Student: The target is a phosphohistidine phosphatase from Bacteroidota, possibly just one domain of it: MPNLFIMRHGEAANHYEDFNRPLTIKGSIDVGRIGEELLQFDLNKTLIISSTSVRTRETTSILLEKLQAYEITVFFEDKGYLATAEVWFKYLEGINVKEFNTCIIVGHNPGISQLVKNITGETIYMTPATCVKVNLLINEWNEIFAGVGNVNQVCTP
The starting design is a minibinder of 66 residues: KKKLTAEEIIENFKADFKKNMSFLTHGIKEYEKGKNPELAINAIENVFKMFKSDYEEFIKQLKELQ

Folding the sequences together gives this model.
Amino acid sequence: MPNLFIMRHGEAANHYEDFNRPLTIKGSIDVGRIGEELLQFDLNKTLIISSTSVRTRETTSILLEKLQAYEITVFFEDKGYLATAEVWFKYLEGINVKEFNTCIIVGHNPGISQLVKNITGETIYMTPATCVKVNLLINEWNEIFAGVGNVNQVCTP
Amino acid sequence: KKKLTAEEIIENFKADFKKNMSFLTHGIKEYEKGKNPELAINAIENVFKMFKSDYEEFIKQLKELQ
Repeated sequence: MPNLFIMRHGEAANHYEDFNRPLTIKGSIDVGRIGEELLQFDLNKTLIISSTSVRTRETTSILLEKLQAYEITVFFEDKGYLATAEVWFKYLEGINVKEFNTCIIVGHNPGISQLVKNITGETIYMTPATCVKVNLLINEWNEIFAGVGNVNQVCTP
Repeated sequence: KKKLTAEEIIENFKADFKKNMSFLTHGIKEYEKGKNPELAINAIENVFKMFKSDYEEFIKQLKELQ
């Protein structure tokens, strides 16, 4: 069964261009803590799909540092920037489960909170760096549709 | 700050309802295929959680305008 983690980027600082907002020091620390919590899982054959904004790239970089013992592939996707839940669904549907049994989405609200709701029916208030582990009741990523998962764990920093 | 008009609240709810109906229809079709009825039932149950949540938010927003 594929494993899904849906994560909001860490706390971001102000910037005159939203795309370029970096993480705060607190945001970086919080993401590091979430990365350490993720070590409890077997994350070999993991795909991270992240938007291309500064704050999501920095979040992904910190995760990779904490998870360096695992074989992780990262796709940075421009369409993930402020993406809707529907955009993320399309990325998930395209994953080959034999290549990647686990996916971590790193994105932005409200789209990632809506994604959790569309998959599980649960409304989760996702503060920065919150990571939701979803149990998917499917065997292949291309079987994903609304409601096929349940919230397993909500990791908050 | 995010103060919506009654018209906007109603249109948002209608849009969410239409989306939830689409999800429900898909879950029912998956059940009818018979390949994995347990999965389809779980999906349908979770779609009804979405209906409930949207209804509660809709009523809350209307009451806040009073």
Where do the two meet?

Tutor: The site takes in the target's helical stretch from Gln114 to Thr120, the loop from Gly121 to Thr123, loop residues Leu137 and Ile138, and the segment from Phe145 to Asn150. Every structure and outcome here comes from prediction, and none is measured.

On the binder's first helix, Phe23 rests against target Asn118 and Ala146, while His26 and Glu30 lie against target Phe145. On its second helix, Leu39 meets target Leu137, Ile138 and Val148, and Ala43 meets Phe145 and Gly147. Binder Asn42 and Asn46 hydrogen bond to the target's backbone and its Asn150. Farther along, binder Met50 covers target Lys117, Asn118 and Gly121, and Ser53 hydrogen bonds to Thr123. Binder Lys49 and Asp54 form salt bridges with target Glu122 and Lys117, respectively.

Student: What happens with E11S and M50I together?

Tutor: The pair is predicted to be beneficial, and this variant becomes the working design. Position 11, on the first helix, has no lasting target contact as either residue. Ile50 touches the same target Lys117, Asn118 and Gly121 as methionine does. Binder Ser53 gains a hydrogen bond to Lys117, while Asn42 loses its bond to Asn150. The stiffer isoleucine may suit that surface, but neither mutation can be credited alone.

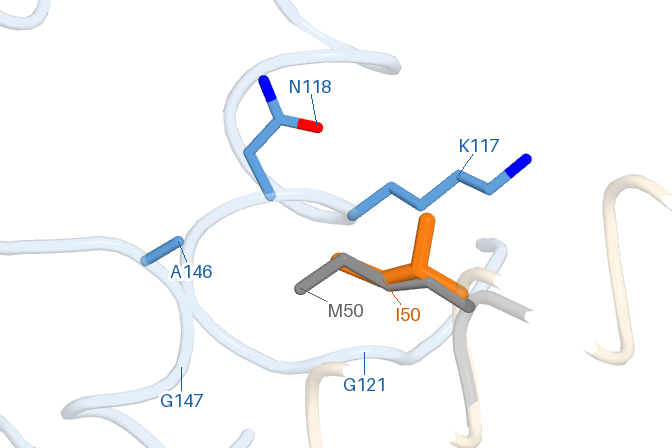
M50I is shown with the old side chain in gray, the new one in orange, and target Lys117, Asn118, Gly121, Ala146 and Gly147 in blue. In every panel, a dashed line is a polar contact in that particular model; the description keeps to bonds found in a majority of the models.

Student: How about A43D with S53T?

Tutor: That variant is strongly disfavored by the calculation. It has no reliable placement on the target, so its contacts cannot be read. In the working design, Ala43 sits against target Phe145 and Gly147, where burying a charge would plausibly be costly. Threonine might also disturb the hydrogen bonds from Ser53 to target Lys117 and Thr123, and either mutation could be responsible.

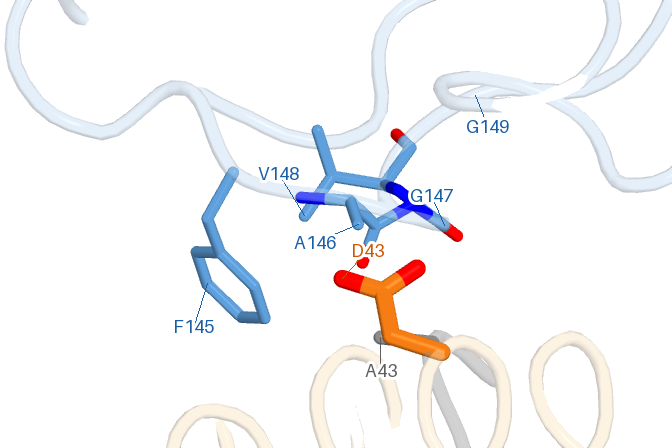
A43D is laid onto the earlier design's pose, beside target Phe145 through Gly149.

Student: And I50L?

Tutor: It is predicted to be highly deleterious. Leu50 reaches target Lys117, Asn118 and Gly121 just as Ile50 does, so the contacts do not explain the drop. The two side chains are equal in size but branch at different carbons, which suggests that exact shape matters here.

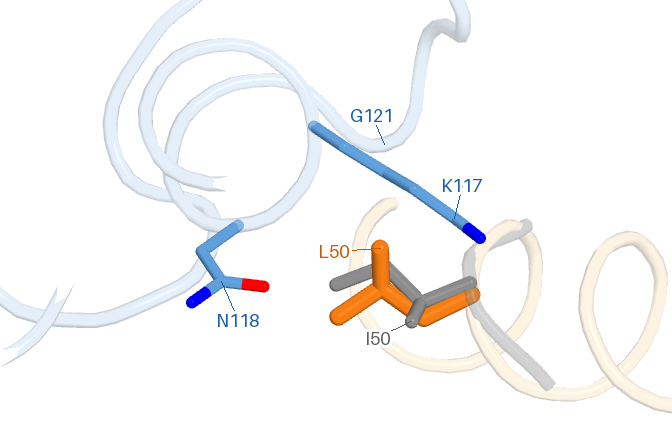
I50L appears with target Lys117, Asn118 and Gly121.

Student: What does N46A do?

Tutor: The calculation strongly disfavors it, and no dependable bound arrangement emerges. Binder Asn46 nestles against target Thr120 and Gly147 and hydrogen bonds to the backbone of Thr120, Gly147 and Gly149. An amide can both donate and accept hydrogen bonds, letting it link two separate stretches of the target. Alanine's methyl group can do neither, so the mutation probably removes a central anchor.

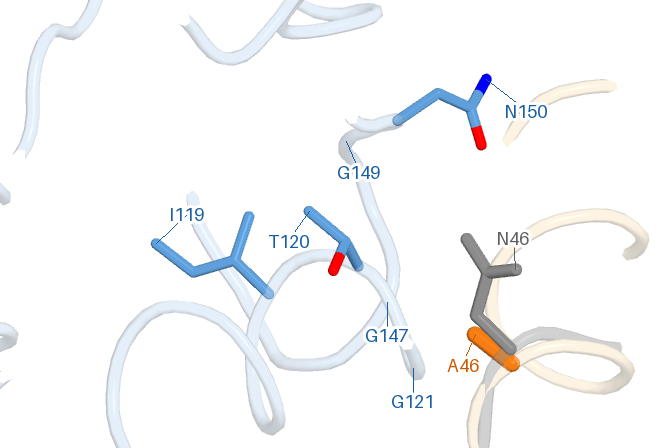
N46A is placed on the earlier design's pose, among target Thr120, Gly147, Gly149 and their neighbors.

Student: What about K14E?

Tutor: This mutation is favored by the calculation and joins E11S and M50I in the working design. Neither lysine nor glutamate at this first-helix position keeps contact with the target, and the only interface change is that binder Ser53 loses its bond to target Lys117. The charge reversal might act on the helix or on longer-range electrostatics, but the contacts give no explanation.

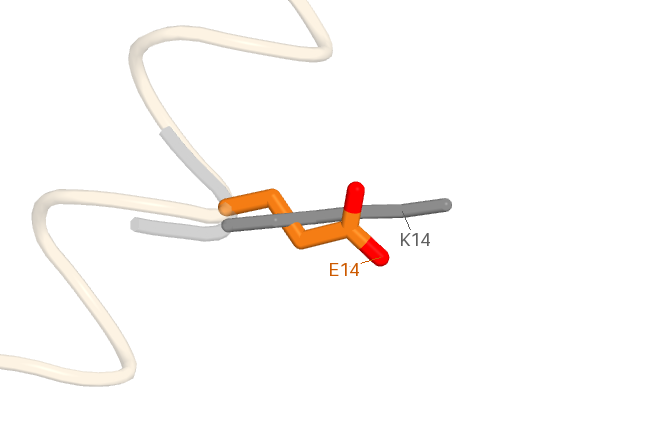
K14E is shown with no target residue close enough to draw.

Student: Suppose E30M comes with K35R.

Tutor: Together they are predicted to be very deleterious. Binder Glu30 lies against target Phe145, whereas Met30 only grazes Val148. In the binder's loop, Lys35 brushes target Glu143, and Arg35 has no steady partner. Binder Ala43 also leaves Phe145, although Phe23 picks it up, and Lys19 and Ser53 gain polar links to target Glu86 and Lys117. Rearranged packing around Phe145 may outweigh those gains, but the two mutations cannot be separated.

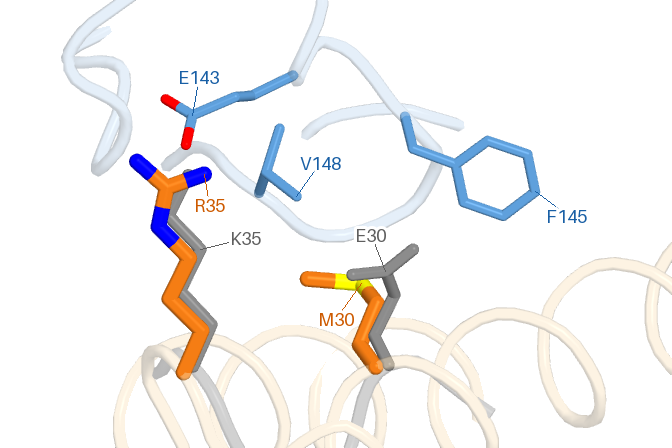
E30M and K35R are drawn with target Glu143, Phe145 and Val148.

Student: And E30L with L39M?

Tutor: This pair is also strongly disfavored. Leu30 gives up the contact with target Phe145, and Met39 keeps target Leu137 and Val148 but misses Ile138. New hydrogen bonds from binder Asn42, Ser53 and the Ala43 backbone, to target Asn150, Lys117 and Gly147 respectively, do not compensate. Either loss of packing could matter. Neither hydrophobic replacement for Glu30 stays on the aromatic ring, so a greasier residue need not pack better.

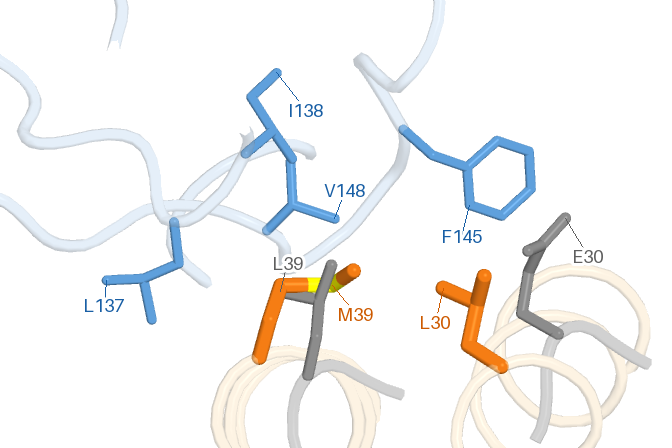
L39M and E30L are shown near target Leu137, Ile138, Phe145 and Val148.

Student: How does S53N fare?

Tutor: It is predicted to be deleterious. Binder Ser53 hydrogen bonds to target Thr123. Asn53 keeps that partner and also bonds to and leans against target Lys117, so lost contacts are not the explanation. Perhaps the larger amide costs more to fit and strip of water than its new interactions return.

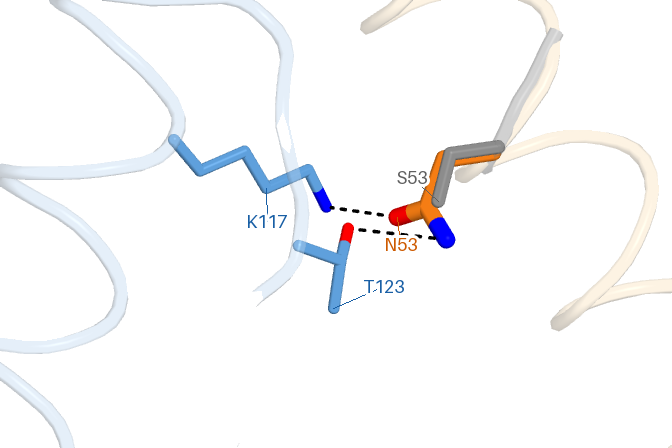
S53N appears beside target Lys117 and Thr123.

Student: What about A43V?

Tutor: That is predicted to be neutral, and the working design keeps alanine. Val43 still touches target Gly147 but trades Phe145 for Val148. Binder Phe23 gains Phe145 and loses Asn118, Glu30 loses Phe145, and Asn42 and Ser53 gain bonds to target Asn150 and Lys117. The interface seems able to adjust to a slightly larger nonpolar group without profiting from it.

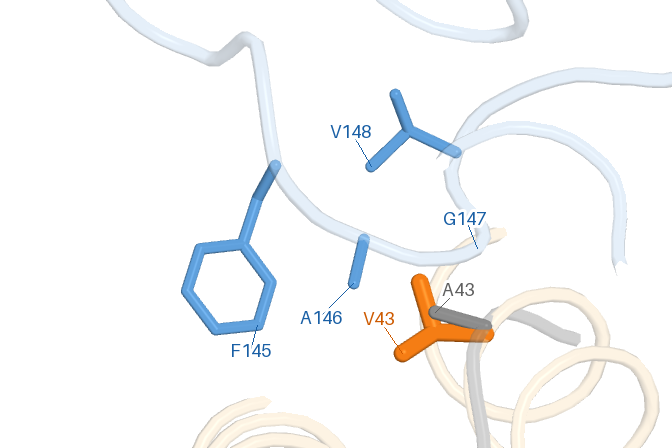
A43V is drawn with target Phe145, Ala146, Gly147 and Val148.

Student: What comes of H26V?

Tutor: The calculation disfavors it. Val26 still touches target Phe145, but binder Leu39 loses target Ile138. Histidine's flat ring may meet the phenyl ring better than a short, branched side chain can, and replacing it may shift how the binder sits.

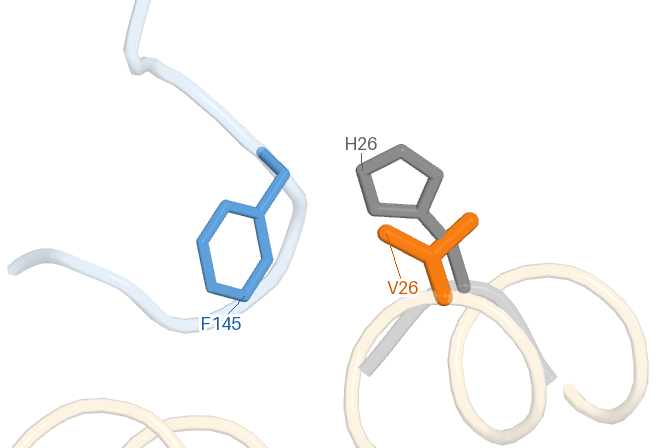
H26V is shown next to target Phe145.

Student: And K49T?

Tutor: A large deleterious effect is predicted. Binder Lys49 lies along target Gly121 and forms a salt bridge with Glu122. Thr49 keeps the glycine contact but, being short and uncharged, cannot make the bridge. Binder Asn46 also loses its bond to target Asn150. The missing charge pair is the likeliest cause.

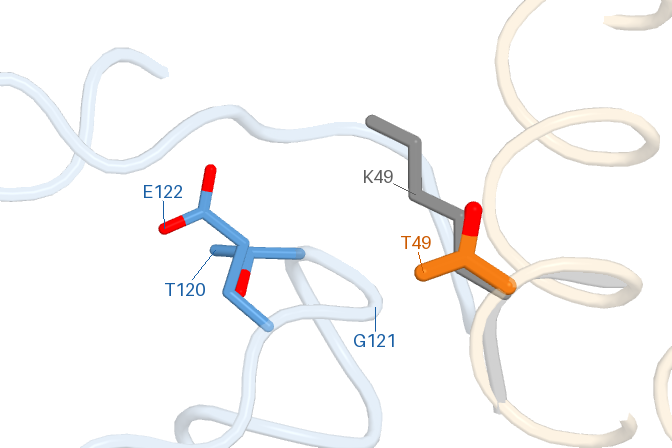
K49T appears with target Thr120, Gly121 and Glu122.

Student: What if K19G is paired with L39I?

Tutor: The combination is heavily disfavored by the calculation. On the first helix, Lys19 only skims target Gln114, and Gly19 has no lasting contact. Ile39 retains target Leu137 but loses Ile138 and Val148. Poorer coverage of that hydrophobic patch could be to blame, as could glycine's tendency to destabilize a helix.

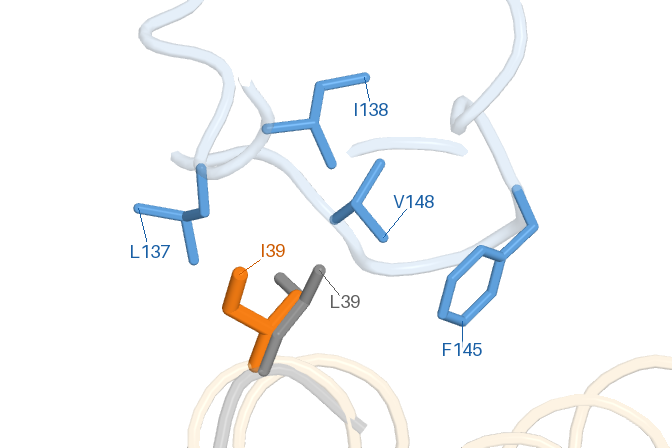
L39I is drawn with target Leu137, Ile138, Phe145 and Val148.

Student: How does N42T turn out?

Tutor: It is predicted to be beneficial and is carried into the working design. Binder Asn42 rests on target Leu137, while Thr42 makes only glancing contact with Leu137 and Gly147. Binder Lys19 gains a salt bridge with target Glu86, although Leu39 loses Ile138 and Asn46 loses its bond to Asn150. The shorter side chain may let the binder settle toward Glu86, since threonine's own contacts do not account for the gain.

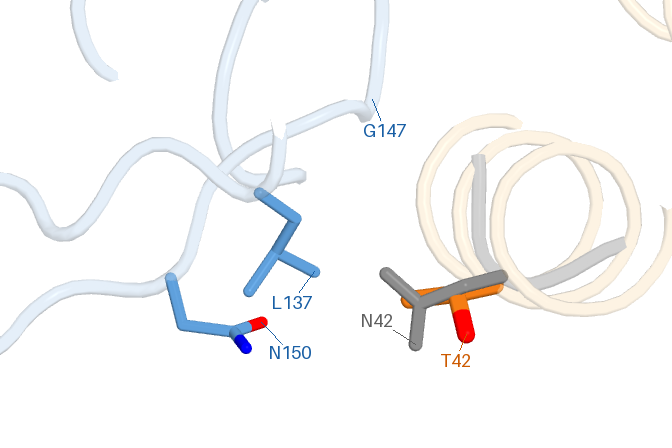
N42T is shown with target Leu137, Gly147 and Asn150.

Student: What does K19Y do from there?

Tutor: This variant is disfavored by the calculation. Tyr19 exchanges the salt bridge with target Glu86 for a hydrogen bond to target Asn118, and binder Ile50 loses its contact with Asn118. The neutral ring apparently offers too little to replace both.

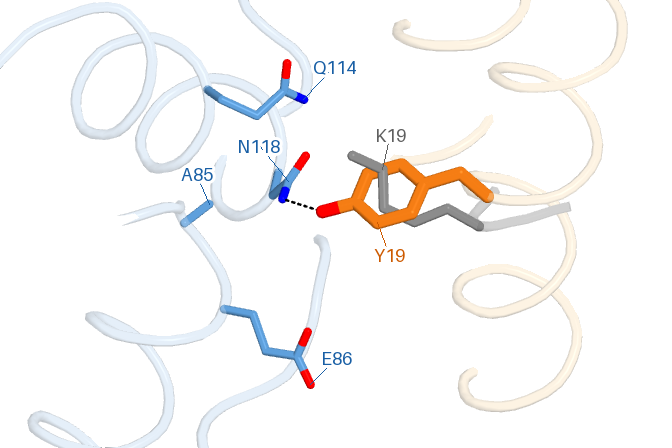
K19Y appears among target Ala85, Glu86, Gln114 and Asn118.

Student: And S53K?

Tutor: It is predicted to be severely deleterious, leaving the binder without a trustworthy position on the target. Ser53 offers a small hydroxyl to target Thr123, whereas lysine would bring a long, positive side chain near target Lys117. Repulsion is plausible, and so is crowding, which would also fit the asparagine result.

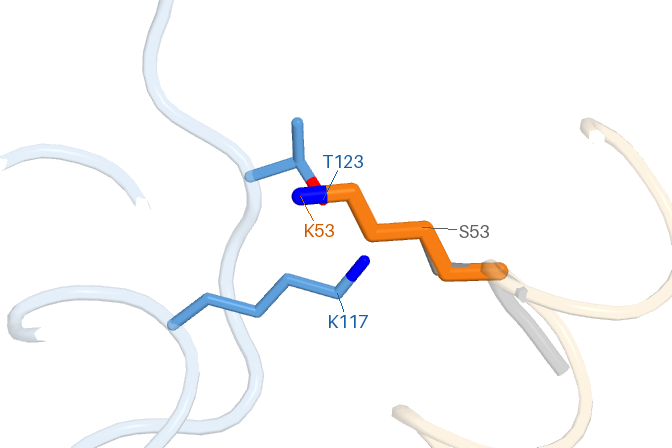
S53K is overlaid on the earlier design's pose, with target Lys117 and Thr123.

Student: How about K19R with K49S?

Tutor: The calculation strongly disfavors the pair. Arg19 stays positive but loses the bridge to target Glu86, merely brushing Gln114 and Asn118. Ser49 touches target Gly121 but has no bridge to Glu122. K49T suggests that losing Lys49 could be enough, though arginine's share is unknown.

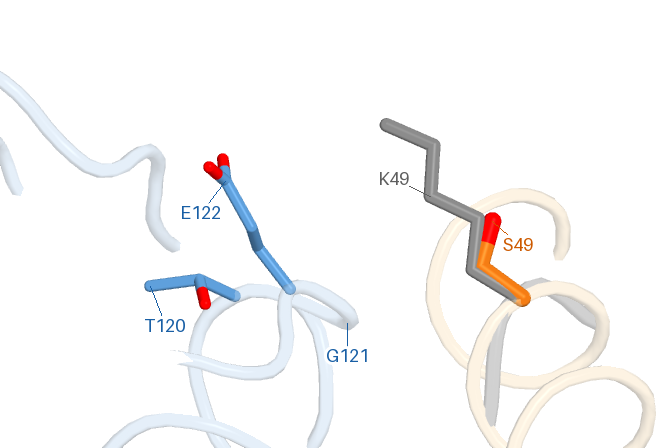
K49S is drawn beside target Thr120, Gly121 and Glu122.

Student: What happens with F23V?

Tutor: The mutation is predicted to be highly deleterious, and no convincing complex forms in the model. Binder Phe23 spreads its ring over target Asn118 and Ala146. Valine is also hydrophobic but probably too short to reach across that surface.

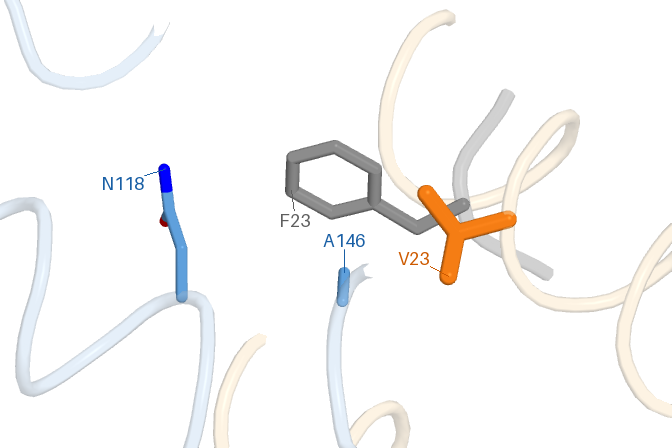
F23V is set on the earlier design's pose, near target Asn118 and Ala146.

Student: And T42N with I50M?

Tutor: Restoring these two starting residues is disfavored by the calculation. Asn42 rests on target Leu137 and bonds to the Gly147 backbone, and Met50 has the same partners as Ile50. Binder Leu39 gains target Ile138 and Phe145, and Asn46 gains a bond to the Thr120 backbone. However, binder Lys19 loses its bridge to Glu86, and binder Val47 loses a contact with target Ala146. This agrees with the earlier benefit of N42T but does not isolate position 50.

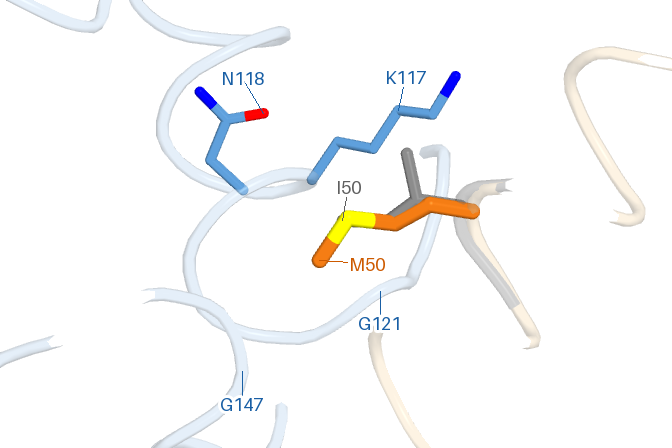
I50M is shown with target Lys117, Asn118, Gly121 and Gly147.

Student: Which design is best overall?

Tutor: It is the working design carrying E11S, K14E, N42T and M50I. The calculation strongly favors it over the start, and its interface is predicted with confidence. Its sequence is: KKKLTAEEIISNFEADFKKNMSFLTHGIKEYEKGKNPELAITAIENVFKIFKSDYEEFIKQLKELQ

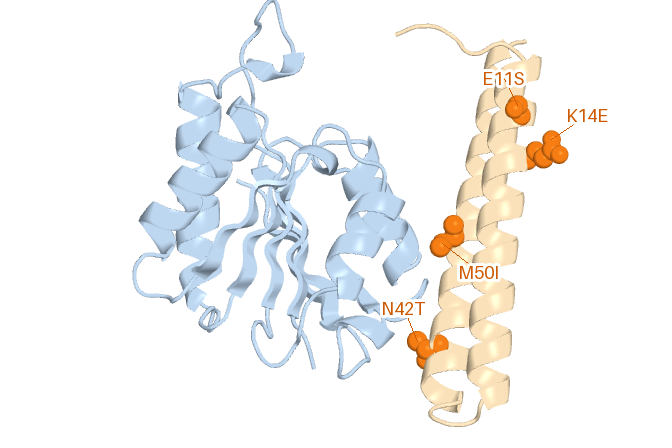
The whole final complex is shown with the target in pale blue, the binder in pale orange and the side chains that differ from the start as orange spheres.

Student: So what does this target want from a binder?

Tutor: The predictions favor an asparagine at binder position 46 to hydrogen bond to the target backbone at Gly147 and Gly149, a large ring like Phe23 over target Asn118 and Ala146, and a long positive side chain like Lys49 facing target Glu122. At position 50, against target Lys117, Asn118 and Gly121, they much prefer isoleucine to leucine. Single mutations also support the binder's His26 on target Phe145, Lys19 opposite Glu86, a small Ser53 beside Thr123, and threonine over asparagine at 42. Position 43 accepts alanine or valine, and Glu14 is favored without touching the target.

Binder Leu39 and Glu30 look worth keeping, though they change only alongside other mutations, and the bridge from Asp54 to target Lys117 is untested. The predictions argue against shortening the side chains at 23, 46 and 49, enlarging position 53 and, less certainly, putting a charge at 43. They also warn against adding hydrogen bonds at the expense of existing packing or salt bridges.